# Minibinder variants against a pentapeptide repeat protein

The target is a pentapeptide repeat-containing protein from Actinomycetes.

Target sequence: MGGELPAIRATATDPADTLVHMTTPLTARQRLAALHHYAAVNGEDFTGQNLASARMSRLRFTRCSFIGADLRHATLDGCRFKFCDLSGADLRGASLREVSLAGCDLRGADLRDTDLTGARIGSVNTGMPPLGRTDVTGARFEGASLRNIQAEGVIGWLPGHDGSE

Starting binder: MSKKELLTEEEKKELKKIAKKYLKEYTKLKKEARKTKDKEEKRKLIKEAFEVVHKYEKVIEEILSRGGDVNGDAKE

The two are predicted to dock like this:
Amino acid sequence: MGGELPAIRATATDPADTLVHMTTPLTARQRLAALHHYAAVNGEDFTGQNLASARMSRLRFTRCSFIGADLRHATLDGCRFKFCDLSGADLRGASLREVSLAGCDLRGADLRDTDLTGARIGSVNTGMPPLGRTDVTGARFEGASLRNIQAEGVIGWLPGHDGSE
Amino acid sequence: MSKKELLTEEEKKELKKIAKKYLKEYTKLKKEARKTKDKEEKRKLIKEAFEVVHKYEKVIEEILSRGGDVNGDAKE
Repeated sequence: MGGELPAIRATATDPADTLVHMTTPLTARQRLAALHHYAAVNGEDFTGQNLASARMSRLRFTRCSFIGADLRHATLDGCRFKFCDLSGADLRGASLREVSLAGCDLRGADLRDTDLTGARIGSVNTGMPPLGRTDVTGARFEGASLRNIQAEGVIGWLPGHDGSE
Repeated sequence: MSKKELLTEEEKKELKKIAKKYLKEYTKLKKEARKTKDKEEKRKLIKEAFEVVHKYEKVIEEILSRGGDVNGDAKE
């Protein structure tokens, strides 16, 4: 007798459950890669996220957290970051050519072996105290390409950073 | 109004004070978040800091859009 099939109520398979099972949520890296150029990303929390090798070029980030995020070898060329927190982020080997940083926190970030060619990370004249200045106190830049970087007024910028290769 | 009314000098001064208060609060929240060990509390403090700096941005935008002459604001 097919008595074991009464557990077919285990078959109370909800079509919605089946649909959820068939869909896999996109990772943060996948979501960012799907954005068109110049898309605005505001108020998002990427704290501790795995964004290694992410393709994130030409995006506009405002008030986003990248605290402790893994951004190794990410492509961030031409991005604008305004009031973002990248403190303690791992950016080793990332491409940051022609990025713009305004009022960003990069305290303790690891920028070794990055390409910062043409980056504009210096202060914008706001007339206000250093909130509009990017802070790189304790950040590491060994091996970074700093050609044509604009870093005037950056908090924690050491003399050897400016124009050194 | 089809045209924005320009701010009086007294109104500009008041808005600048408000912006400076937001800036000070933002700085305090960032410092507090940096000292906070609890992950969830740290995240709340950073979210709160982002809300404060957003208010700062709105005040600055109002000064720039209604100031008539924005050079004076840069001196402070």

All structures and outcomes here are computed predictions, and none has been checked by experiment.

## Mutant 1

Changing the binder from L to W at position 23 and F to W at position 50 makes it rank far worse than its parent, the starting design. In the parent, L23 on helix 1 lies against target P129 and L131, while F50 on helix 2 covers target R63, C64 and S65. The mutant has no reliable docked position. Tryptophan may be too bulky at either site.

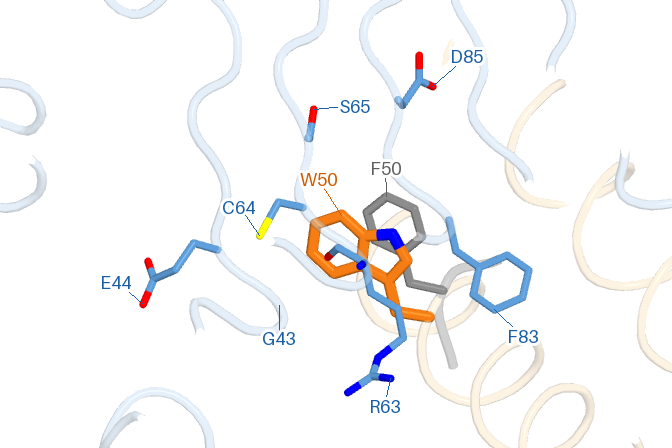
F to W at position 50, with the old side chain gray, the new one orange and target residues, including R63, C64 and S65, blue. Dashes in these pictures mark polar contacts in a single prediction; the text goes by what most predictions agree on, which may be fewer bonds.

## Mutant 2

With K to T at position 20 and F to Y at position 50, the binder is predicted to bind far more weakly. Its placement becomes uncertain. Binder K20 has no lasting target contact in the parent, so suspicion falls on the new hydroxyl at 50, which may fit poorly against target R63, C64 and S65.

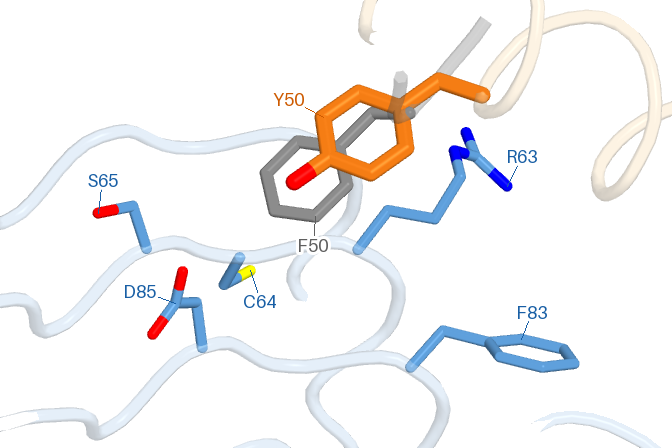
F to Y at position 50, beside target R63, C64, S65, F83 and D85.

## Mutant 3

A to S at position 19, paired with F to W at position 50, ranks far worse. No dependable complex emerges. Binder A19 makes no regular contact with the target, so the tryptophan shared with mutant 1 is the likelier cause, perhaps by crowding target R63, C64 and S65.

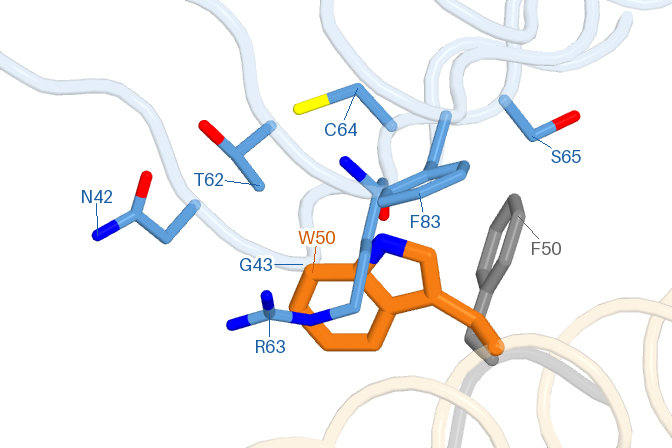
F to W at position 50, overlaid on the parent's pose near target R63, C64 and S65.

## Mutant 4

This mutant carries Y to L at position 26 and K to V at position 30, and is predicted to bind much worse. The parent's Y26 rests on target L131, and its K30 forms salt bridges with target D85 and D105. Valine cannot pair with those carboxylates, and leucine lacks the aromatic ring. Either loss could explain why the mutant does not dock convincingly.

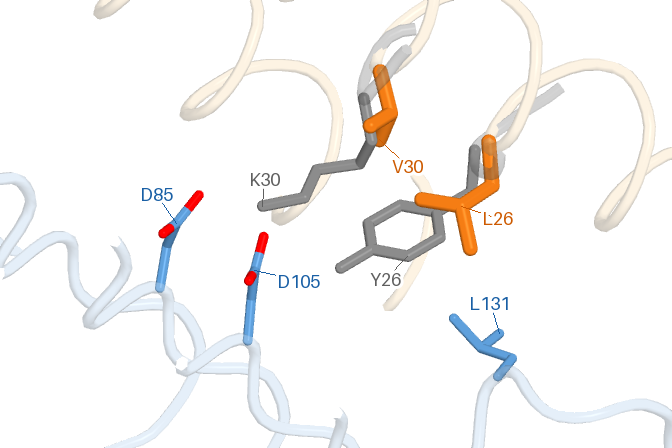
Y to L at position 26 and K to V at position 30, overlaid on the parent's pose with target D85, D105 and L131.

## Mutant 5

On its own, Y to F at position 26 ranks far worse. The ring that meets target L131 in the parent is retained, yet the binder can no longer be placed with confidence. The hydroxyl appears to matter, though the contacts do not show why.

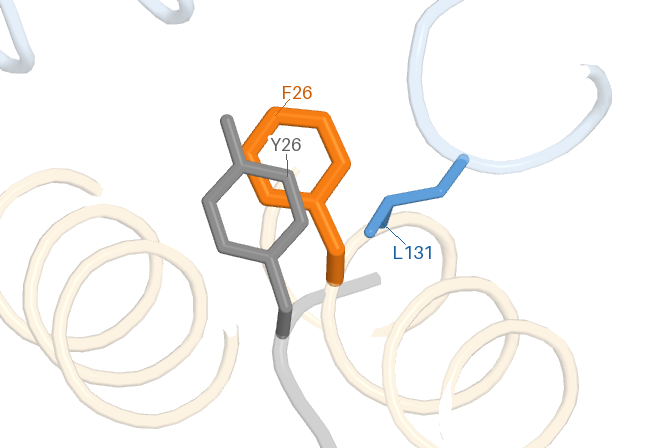
Y to F at position 26, next to target L131.

## Mutant 6

Predicted binding is much weaker after F to G at position 50 and H to E at position 54. Both of the parent's rings lean on target R63, and F50 also covers target C64 and S65. Glycine removes that packing and tends to destabilize helices, a plausible reason why no clear binding mode remains, although the glutamate may contribute.

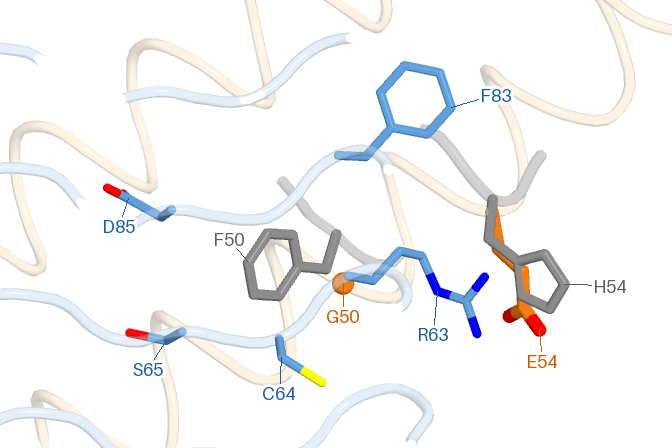
F to G at position 50 and H to E at position 54, near target R63, C64 and S65.

## Mutant 7

With K to L at position 24, the binder is predicted to bind far more tightly. The lysine has no stable target partner, whereas leucine reaches target L131. The pose shifts: binder K20 meets target M128, binder L23 and Y26 meet target F83, and binder Y26 and Y56 leave target L131. A more hydrophobic helix 1 probably suits these nonpolar side chains. This mutant becomes the parent.

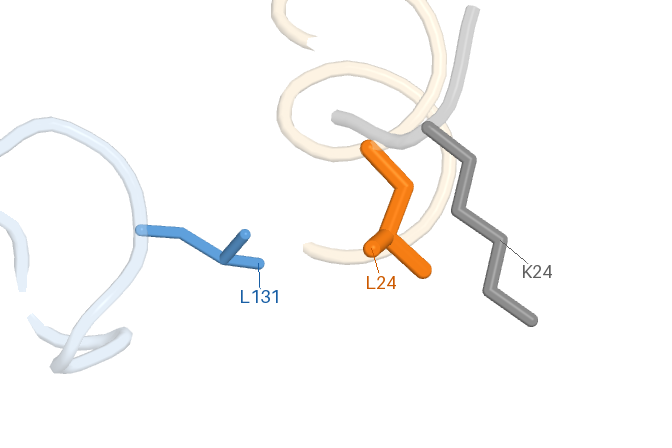
K to L at position 24, with target L131.

## Mutant 8

D to I at position 73 ranks worse than the new parent. In the binder's terminal loop, aspartate grazes target N125, while isoleucine settles on target P130, as does binder V70. The binder moves, gaining a salt bridge from its R34 to target D105 and packing between its Y56 and target L131. However, binder K20, L23 and L24 lose target M128, F83 and L131, respectively, which may outweigh the gains.

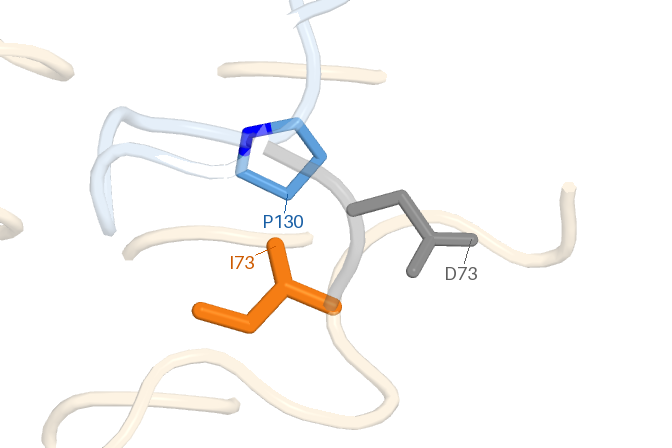
D to I at position 73 near target P130, with the parent laid onto the mutant's pose.

## Mutant 9

Together, I to M at position 46 and Y to R at position 56 give a binder predicted to bind far worse. The parent's I46 sits on target I67, and its Y56 touches target F83 and hydrogen-bonds to the backbone of target T126. The mutant's pose is unreliable. Its more flexible side chains may hold those sites poorly, but their effects cannot be separated.

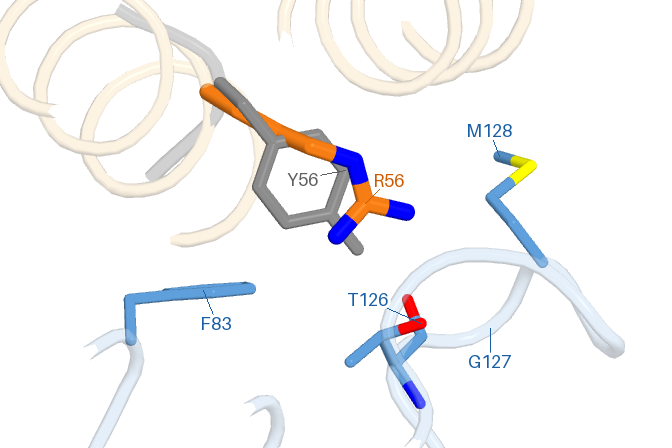
Y to R at position 56, overlaid on the parent's pose beside target F83, T126, G127 and M128.

## Mutant 10

The change from D to L at position 73 ranks far worse. The light touch on target N125 disappears, and leucine finds no lasting replacement. The pose shifts, and binder K20, L23 and L24 lose the same contacts as in mutant 8, suggesting that this loop influences how helix 1 sits.

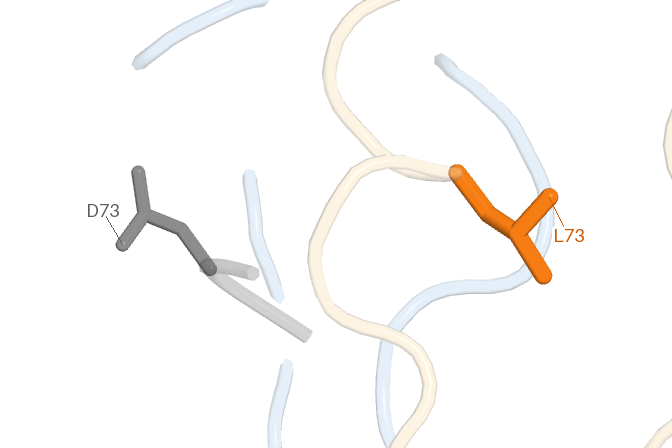
D to L at position 73, with the parent laid onto the mutant's pose and no target residue near enough to draw.

## Mutant 11

L to Y at position 23 leaves the ranking essentially unchanged. Tyrosine keeps target F83 and L131, gives up target M128, and adds packing and a backbone hydrogen bond at target G132. As the pose adjusts, binder K16 replaces K20 on target M128, and binder L24 leaves target L131. Gains and losses seem to cancel, and the parent keeps its leucine.

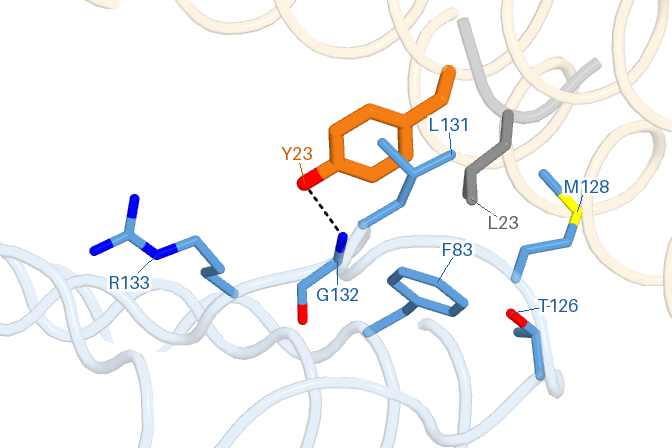
L to Y at position 23, among target F83, M128, L131 and G132.

## Mutant 12

The mutant with T to A at position 27 and E to Q at position 76 is predicted to bind better. Binder residue 27 only brushes target L131 before and after, and residue 76 has no steady partner in either form. Elsewhere, binder L24 gains target M128 and binder L23 loses target F83. These contacts do not clearly explain the improvement. Both changes join the parent.

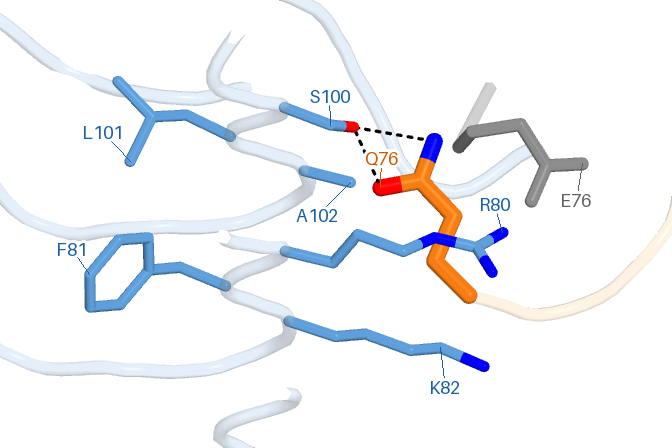
E to Q at position 76 near target R80, F81 and K82, with the parent laid onto the mutant's pose.

## Mutant 13

R to E at position 34, combined with F to Q at position 50, ranks far worse. The parent's R34 lies against the like-charged target R107, so glutamate might be expected to help, yet no trustworthy pose results. Losing the binder's ring over target R63, C64 and S65 is a likely cause, although this pair does not isolate it.

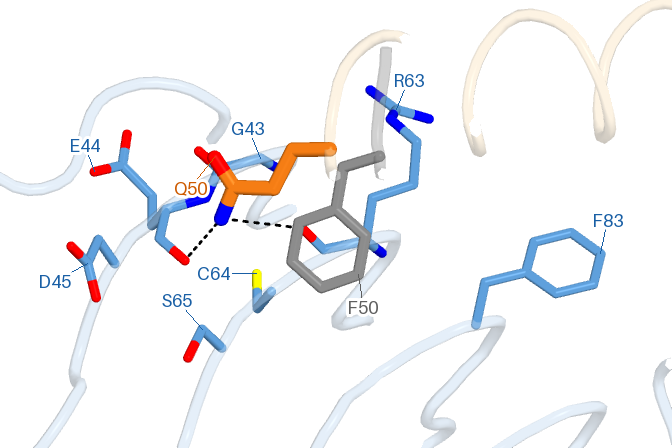
F to Q at position 50, with target residues including R63, C64 and S65.

## Mutant 14

Tighter binding is predicted for K to W at position 16 with D to I at position 73. Binder residue 16 has no persistent target contact either way. Residue 73 trades a hydrogen bond to target N125 for packing on target M128. Binder A27 now meets target L131 as L24 leaves it. Binder V70 reaches target T126, and binder Y56 exchanges target F83 for a hydrogen bond to the T126 backbone.

The same isoleucine ranks worse in mutant 8, so the gain may depend on W16 or on the newer parent. Both changes are carried forward.

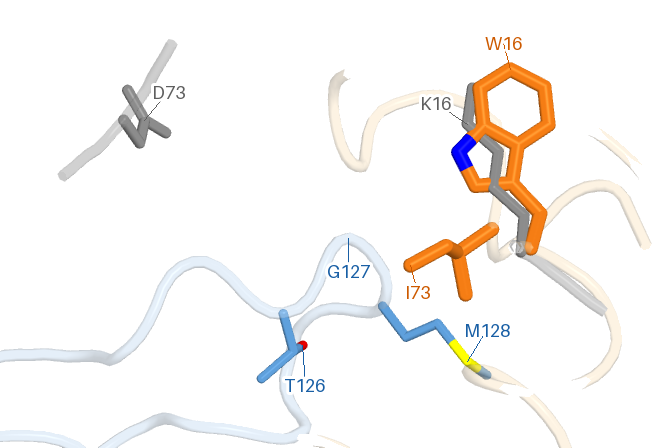
K to W at position 16 and D to I at position 73, with target T126, G127 and M128 and the parent laid onto the mutant's pose.

## Mutant 15

After L to T at position 23, the binder is predicted to bind much more weakly. Threonine keeps target M128 and L131 but misses target T126. Binder L24, Y26 and A27 lose target M128, F83 and L131, respectively, while binder W16 gains M128 and binder Y26 and V53 gain L131. A short, polar side chain that is less suited to a helix probably fills this site poorly.

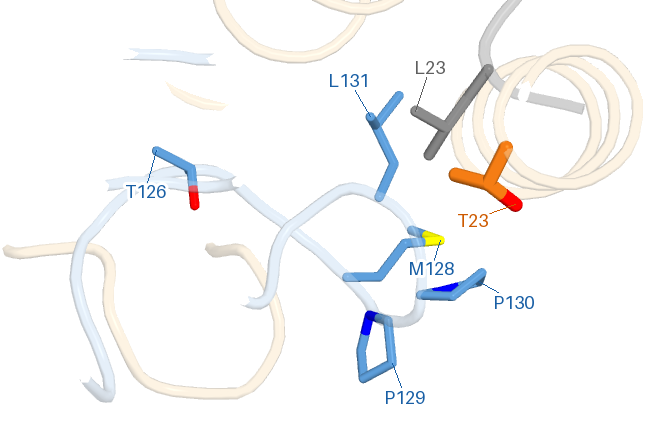
L to T at position 23, facing target T126, M128 and L131.

## Mutant 16

I to F at position 46 with V to I at position 70 ranks worse. Binder residue 46 stays on target I67, and residue 70 adds target N125 to T126 and G127. Binder A74 gains a backbone hydrogen bond with target G127 and touches target M128. However, binder K30 loses its salt bridge to target D85, which may cost more than the added contacts return.

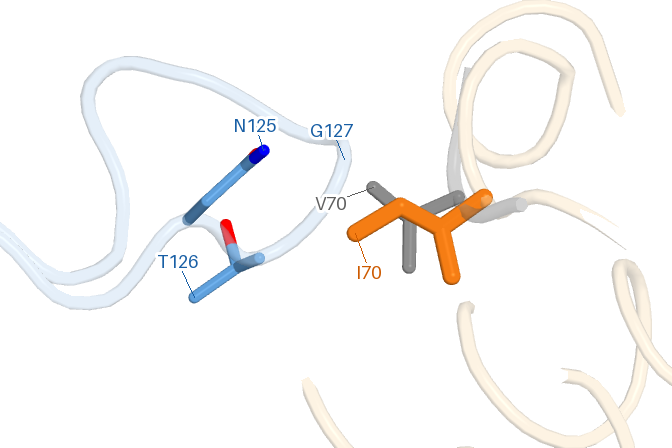
V to I at position 70, alongside target N125, T126 and G127.

## What the predictions favor

Mutant 14 is the best design and ranks far better than the start. It carries K to W at position 16, K to L at 24, T to A at 27, D to I at 73 and E to Q at 76.

Final binder: MSKKELLTEEEKKELWKIAKKYLLEYAKLKKEARKTKDKEEKRKLIKEAFEVVHKYEKVIEEILSRGGDVNGIAKQ

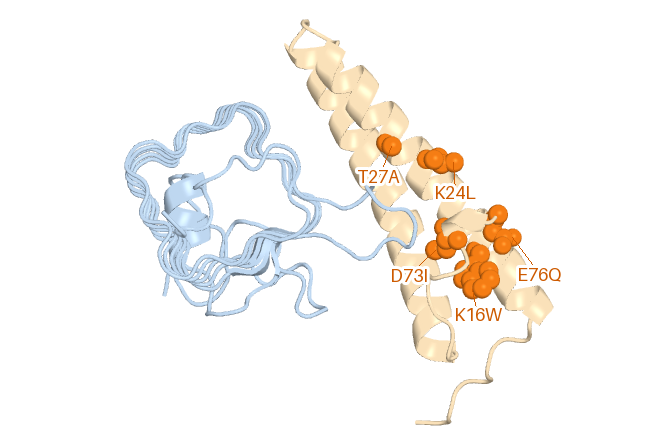
The final complex, with the target pale blue, the binder pale orange and side chains that differ from the start as orange spheres.

On helix 1, the predictions favor a hydrophobic face toward the target loop from T126 to L131. Leucine at binder position 24 is the only change that improves the ranking by itself. Position 23 suits leucine or tyrosine but not threonine, and position 26 prefers tyrosine to phenylalanine.

On helix 2, they favor F50 over target R63, C64 and S65. Every mutant with W, Y, G or Q there ranks far worse, although each carries a second change. Around it, the best design keeps binder I46 on target I67, V53 and H54 on target R63, and Y56 on target T126. It also pairs binder K30 with target D85 and D105, binder R43 with target D45, and binder E57 with target R63 and K82, though none of these is tested alone.

In the binder's terminal loop, V70 and I73 cover target T126 to M128, but a hydrophobic residue at 73 ranks worse when introduced by itself. The predictions argue against adding loop contacts at the expense of helix 1 packing or the K30 salt bridges.